Mutating a minibinder against a GNAT family N-acetyltransferase

The target is a GNAT family N-acetyltransferase from the Terrabacteria group: MTGEGVVRADEVPEPVERSAARMRDQWPGFVLRGEVPARYRERAVRYFGEFALVVVDGGEAVADGRGVPLRWDGRPERLPAGYDGALAASVEGRERGEKADTLCVMSATVRGDRAGRGLAGVLLTALRERAAAAGLARVIVPVRPPTKAYSPRTDMAEFAERRRPDGLHPDPWIRTHQRLGAVVLGPALRSMVVTADVEHWERWTGMTFPVSGEYEVPGALDPVMIDRERDLGRYAETNVWMRHS

The starting design is a minibinder of 64 residues: SDDDFDVDPDDPDAVREFLREHGFEVFDPDDPDEVVFRPPKSKKYYKIVNFLLRHGVPIEVVQP

The site includes a target loop running from Gly112 to Arg117 and a helical surface bearing Thr147, Tyr150, Pro172, Arg175 and Arg179. All structures and binding effects here are computed, and none is measured. Each mutant is made from the best design so far, the incumbent, and compared with it.

1. Q: How does asparagine in place of Pro58 look for binding? A: Promising: predicted binding improves, and this mutant becomes the incumbent. The binder's loop proline only grazes the target's Arg164 and Arg175, whereas asparagine hydrogen-bonds to Arg175. Elsewhere, binder Leu53 gains contact with target Pro170. These gains appear to outweigh the loss of binder Glu34's salt bridge to Arg179 and binder Glu60's contact with Pro172.

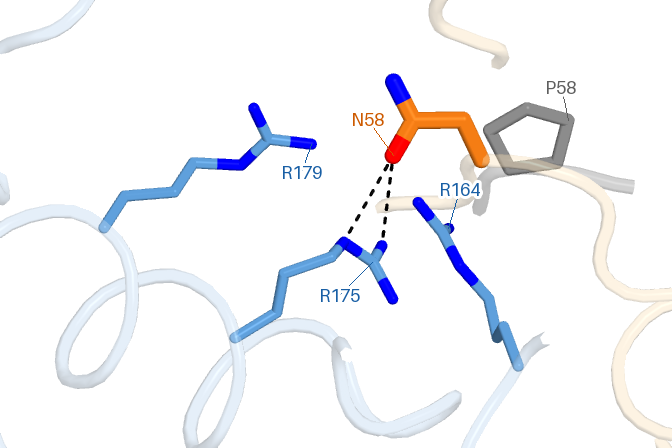
Asparagine (orange) in place of Pro58 (gray), with target Arg164, Arg175 and Arg179 in blue. Dashes in these pictures mark polar contacts in a single prediction; some don't hold up in repeat predictions, and the text doesn't count them.

2. Q: How does proline in place of Ile59 change affinity for the target? A: It is predicted to lower it sharply. This binder strand position loses its backbone hydrogen bond to target Arg175, and the proline lies against target Thr147 as the whole binder shifts. Proline's restricted backbone probably suits the strand badly, and new contacts elsewhere do not make up for it.

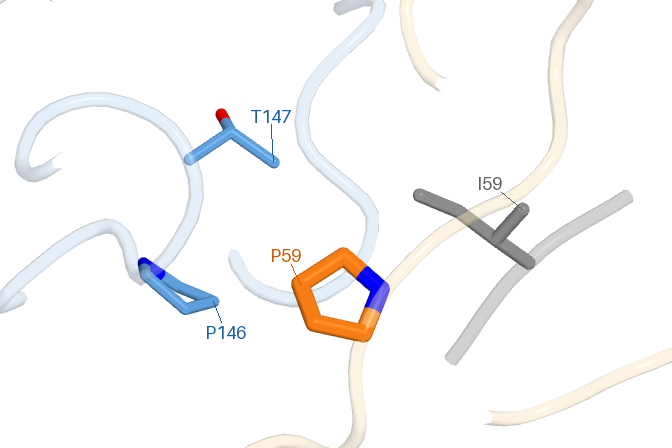
Proline in place of Ile59 near target Pro146 and Thr147, with the old binder laid onto the new pose.

3. Q: Might the mutant with tyrosine in place of Asn58 be expected to bind more poorly? A: Yes, much poorer binding is expected. Tyrosine trades the hydrogen bond to target Arg175 for one to Asp166 and rests against Arg164 and Arg175, while binder Pro29 loses contact with target Gly116. The ring may be too bulky here, though the contacts alone do not explain so large a drop.

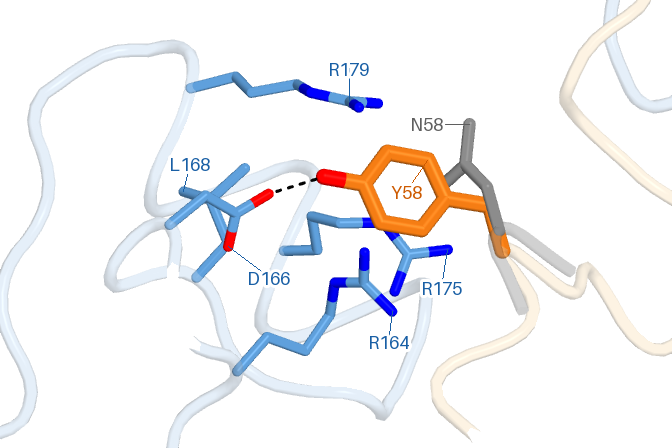
Tyrosine in place of Asn58, with target Arg164, Asp166 and Arg175.

4. Q: What is the predicted consequence of phenylalanine in place of Asp30 for target engagement? A: Probably weaker engagement. The binder's loop aspartate forms a salt bridge with target Arg117 and a backbone-to-backbone hydrogen bond with Gly116. Phenylalanine hardly reaches either, and binder Asp28 and Pro29 lose their contacts too. The negative charge likely helps hold the two loops together.

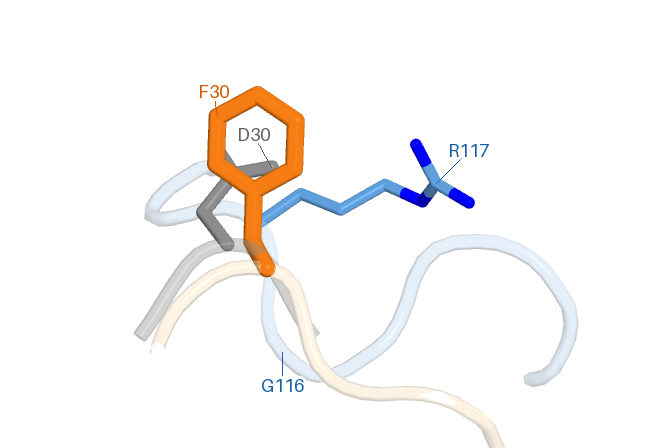
Phenylalanine in place of Asp30, with target Gly116 and Arg117.

5. Q: If asparagine were put in place of Gly56, would binding suffer? A: No, modelled binding improves, and the new incumbent carries both Asn56 and Asn58. Glycine in this binder loop only brushes target Arg164, while asparagine settles against it. The gain plausibly comes from adding a small polar side chain beside a charged one, where there was little contact before.

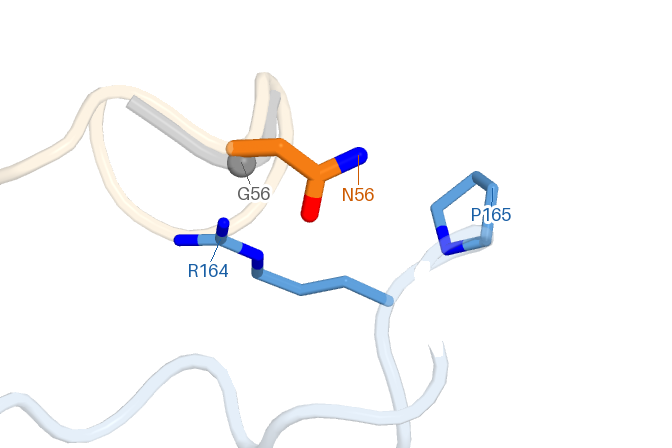
Asparagine in place of Gly56, with target Arg164 and Pro165.

6. Q: How does glutamate in place of Pro29 look for binding? A: Poor; predicted binding deteriorates. The binder's loop proline sits against target Gly116, but glutamate makes only glancing contact with Gly116 and Arg117. Binder Asp28 also loses its backbone hydrogen bond to Arg117. Although that arginine is close by, the added acid forms no salt bridge with it.

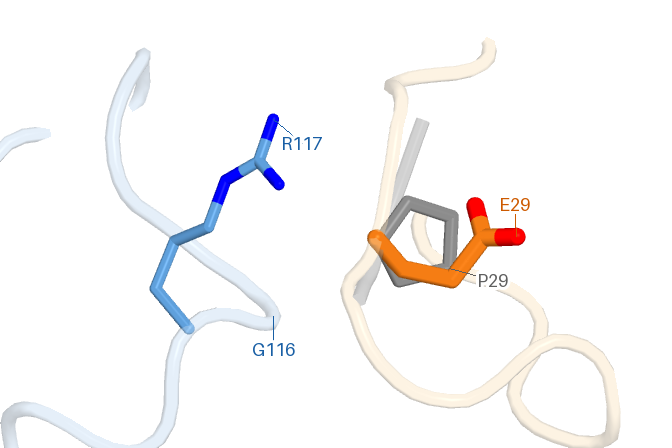
Glutamate in place of Pro29, with target Gly116 and Arg117.

7. Q: How does alanine in place of Pro29 change affinity? A: Computed affinity stays about the same, and the incumbent keeps its proline. Alanine gives up the same contacts with target Gly116 and Arg117 as glutamate does, so those losses alone cannot explain glutamate's penalty. A likelier cause is its length, or its charge between binder Asp28 and Asp30.

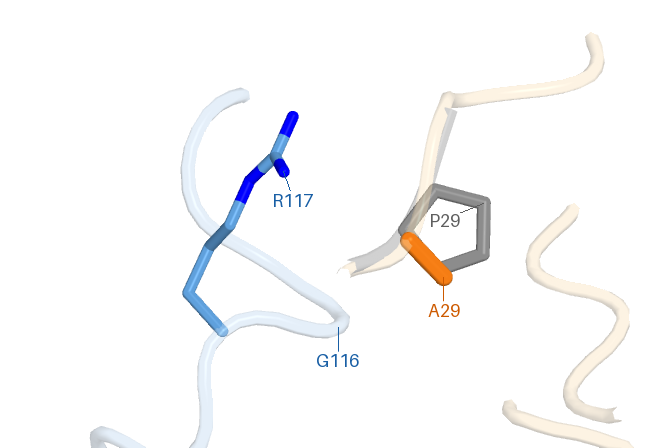
Alanine in place of Pro29, with target Gly116 and Arg117.

8. Q: Might threonine in place of Val36 be expected to weaken binding? A: Yes, poorer binding is expected. Both side chains reach from the binder's first strand to target Ala115, but the mutant loses a hydrogen bond from binder Lys43 to the backbone of target Glu216. Threonine is shaped much like valine, which suggests that its hydroxyl is a poor partner for alanine's methyl group.

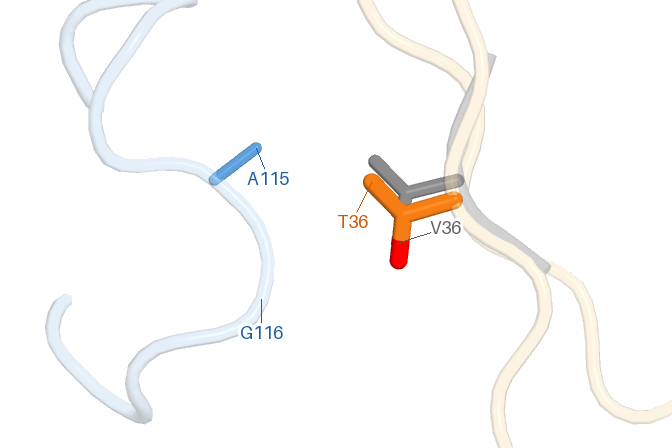
Threonine in place of Val36, with target Ala115 and Gly116.

9. Q: What should serine in place of Asn58 do to target engagement? A: Little change is predicted, so asparagine stays. In the current incumbent, Asn58 hydrogen-bonds to target Arg164, and serine does the same. Binder Glu34 regains its salt bridge to Arg179, while binder Ile59 loses contact with Pro172. Either small polar side chain seems to serve.

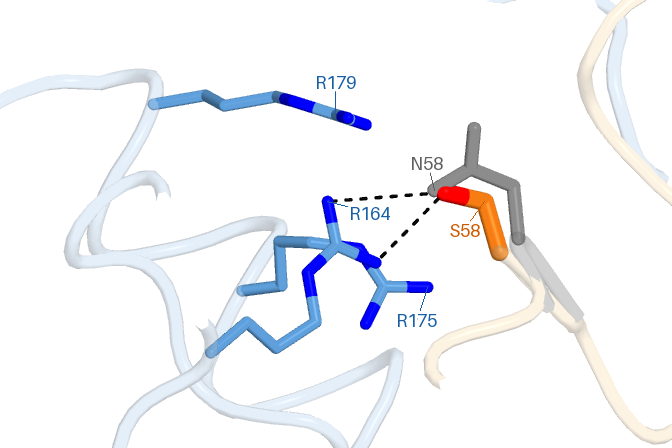
Serine in place of Asn58, with target Arg164, Arg175 and Arg179.

10. Q: If methionine were put in place of Gln63, would binding suffer? A: No, it is predicted to hold steady, and the incumbent stands. At this position near the binder's end, both side chains merely skim target Gln26 and Pro146. With so little contact, exchanging a polar group for a nonpolar one probably matters little.

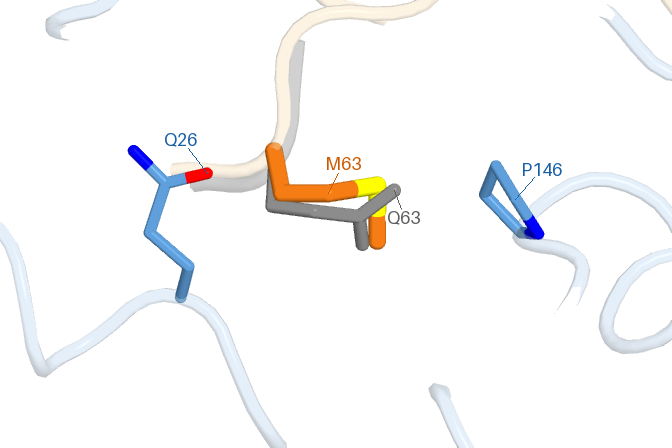
Methionine in place of Gln63, with target Gln26 and Pro146.

11. Q: How does glutamate in place of Tyr46 look for binding? A: Unfavorable; modelled binding weakens. Tyr46, on the binder's second helix, leans on target Tyr150. Glutamate still touches that ring, but a flexible, charged side chain is probably a poorer match than another aromatic. Binder Lys43 also loses its hydrogen bond to target Glu216.

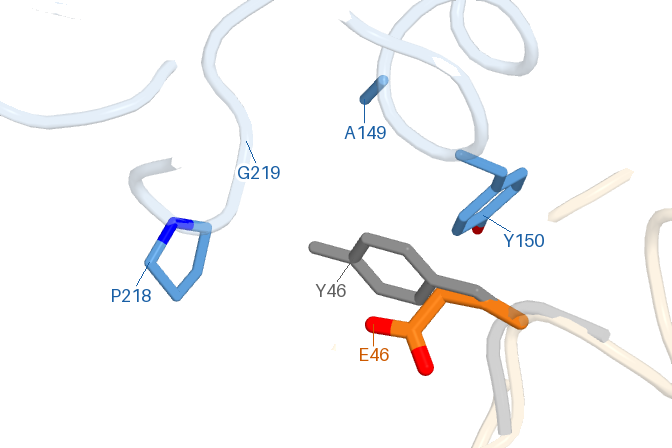
Glutamate in place of Tyr46, with target Ala149, Tyr150 and Pro218.

12. Q: How does phenylalanine in place of Val49 change affinity? A: Predicted affinity falls steeply. Valine, also on the second helix, lies against target Tyr150. Phenylalanine reaches both Tyr150 and Thr147, but binder Asn50 loses its hydrogen bond to the Tyr150 backbone. The larger ring may keep the helix from seating closely.

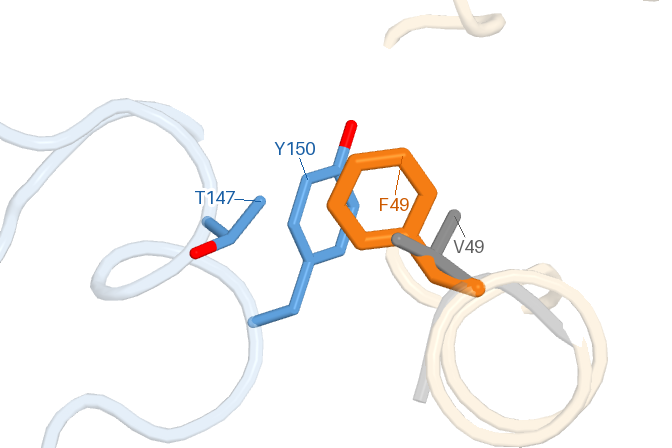
Phenylalanine in place of Val49, with target Thr147 and Tyr150.

13. Q: Might the mutant with arginine in place of Lys43 bind more poorly? A: No; similar binding is expected, and lysine stays. From the second helix, both residues touch target Glu216 and hydrogen-bond to its backbone. Arginine adds a salt bridge to Glu216 and contact with Pro218, perhaps offset by the cost of ordering and desolvating its side chain.

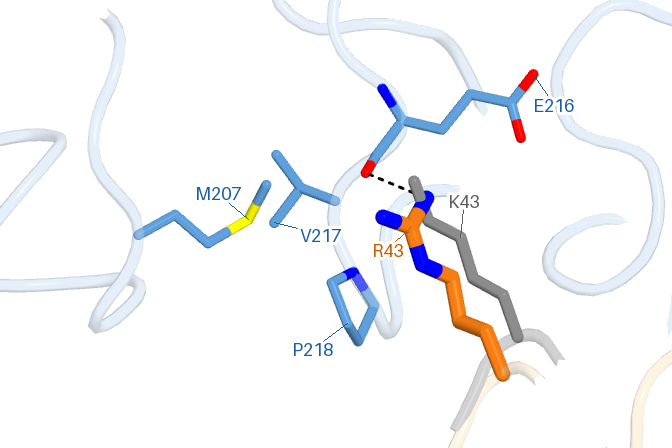
Arginine in place of Lys43, with target Glu216, Val217 and Pro218.

14. Q: What is the predicted consequence of tyrosine in place of Glu34? A: Probably weaker engagement. The incumbent's loop glutamate only grazes target Gly116, while tyrosine gains a hydrogen bond to target Arg179, so the direct contacts do not explain the decline. Glu34 pairs with Arg179 in some other models, hinting that its negative charge is useful here.

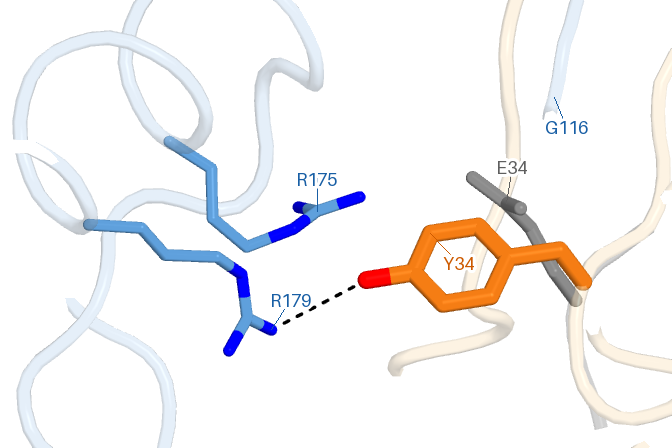
Tyrosine in place of Glu34, with target Gly116, Arg175 and Arg179.

15. Q: If threonine were put in place of Ile59, would binding suffer? A: Yes, computed binding suffers. Threonine preserves the strand's backbone hydrogen bond to target Arg175 but gives up contact with Pro172, and binder Lys43 loses its bond to Glu216. Isoleucine's larger, nonpolar side chain probably covers the target's proline ring better.

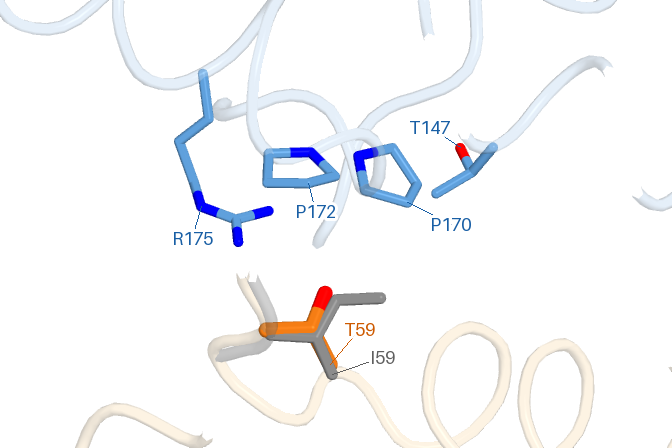
Threonine in place of Ile59, with target Pro170, Pro172 and Arg175.

16. Q: How does glycine in place of Tyr46 look for binding? A: Poor; binding is predicted to decline. Without a side chain, this position has almost no contact with target Tyr150, and glycine may also loosen the binder's helix. Together with the glutamate mutant, this suggests that the aromatic ring is worth keeping.

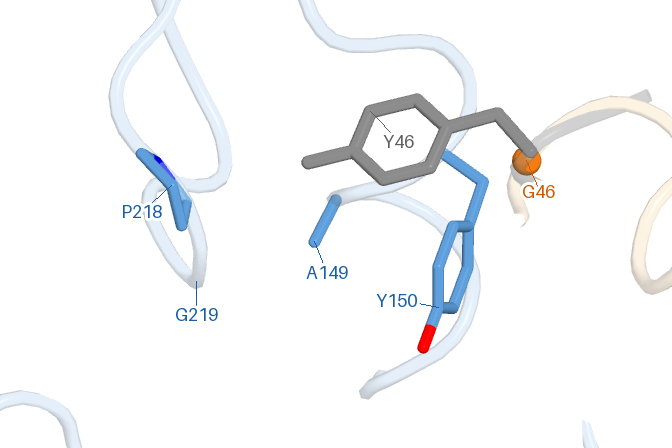
Glycine in place of Tyr46, with target Ala149, Tyr150 and Pro218.

17. Q: How does arginine in place of Glu34 change affinity? A: It is expected to lower it. Arginine turns a faint contact with target Gly116 into a hydrogen bond to its backbone, but binder Lys43 loses its bond to Glu216 and binder Val62 its contact with Gly112. As with tyrosine, removing a negative charge near the target's arginines may cost more than a new bond repays.

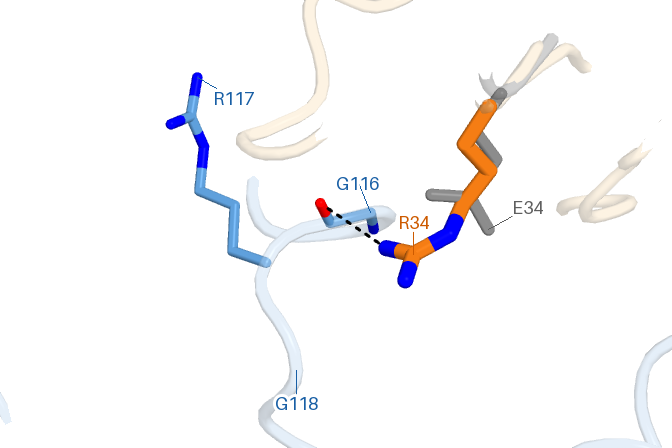
Arginine in place of Glu34, with target Gly116, Arg117 and Gly118.

18. Q: Might arginine in place of Glu60 be expected to weaken binding? A: Yes, far poorer binding is expected. Glutamate on the binder's second strand hydrogen-bonds to the backbone of target Gly116. The mutant cannot be placed reliably on the target, so its contacts are unknown. Replacing a hydrogen-bond acceptor with a long, positive donor plausibly conflicts with this arginine-rich site.

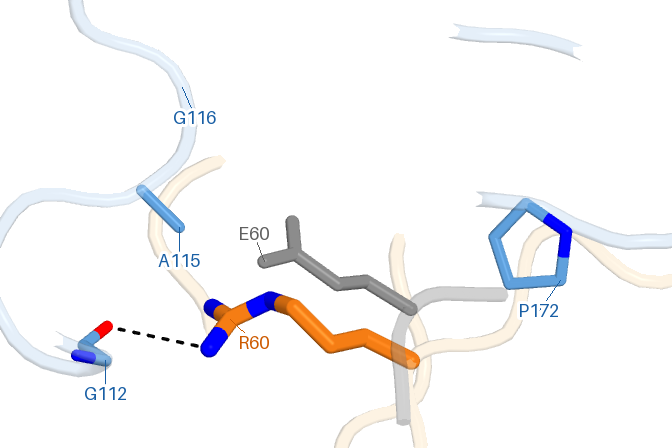
Arginine in place of Glu60, with target Gly112, Ala115, Gly116 and Pro172.

The best design is mutant 5, with asparagine in place of both Gly56 and Pro58. Its modelled interface is confident, and it is predicted to bind far better than the starting design.

Its sequence is: SDDDFDVDPDDPDAVREFLREHGFEVFDPDDPDEVVFRPPKSKKYYKIVNFLLRHNVNIEVVQP

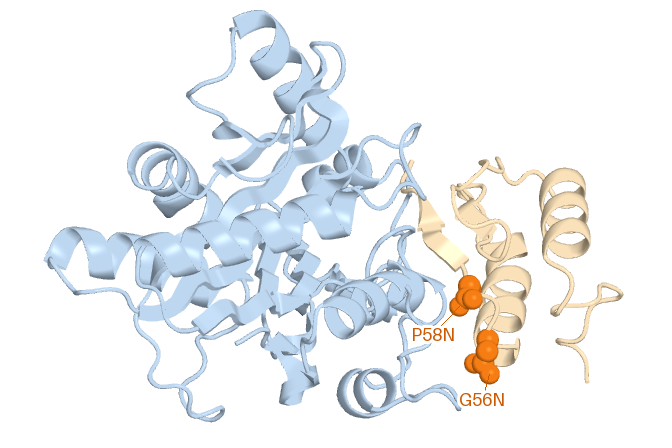
The final complex, with the target in pale blue, the binder in pale orange, and the side chains of Asn56 and Asn58 as orange spheres.

The predictions favor a binder that meets this target's arginines with acidic or small polar side chains. On the binder, that means Asp30 for target Arg117, Glu60 for the backbone of target Gly116, and Glu34 kept acidic. Beside target Arg164, they favor asparagine at binder position 56 and asparagine or serine at 58.

They also favor nonpolar contacts of matching size: binder Val36 against target Ala115, binder Ile59 against target Pro172 with its backbone bonded to Arg175, and the binder's aromatic Tyr46 and compact Val49 against target Tyr150, to which binder Asn50 hydrogen-bonds. There is some freedom elsewhere in the binder, with alanine tolerated at 29, arginine at 43 and methionine at 63.

The binder changes that the predictions disfavor most are large rings at 49 or 58, proline at 59 and charge reversal at 60. They also argue against removing the acids at 30 or 34, adding one at 29, stripping the ring from 46, or putting threonine at 36 or 59.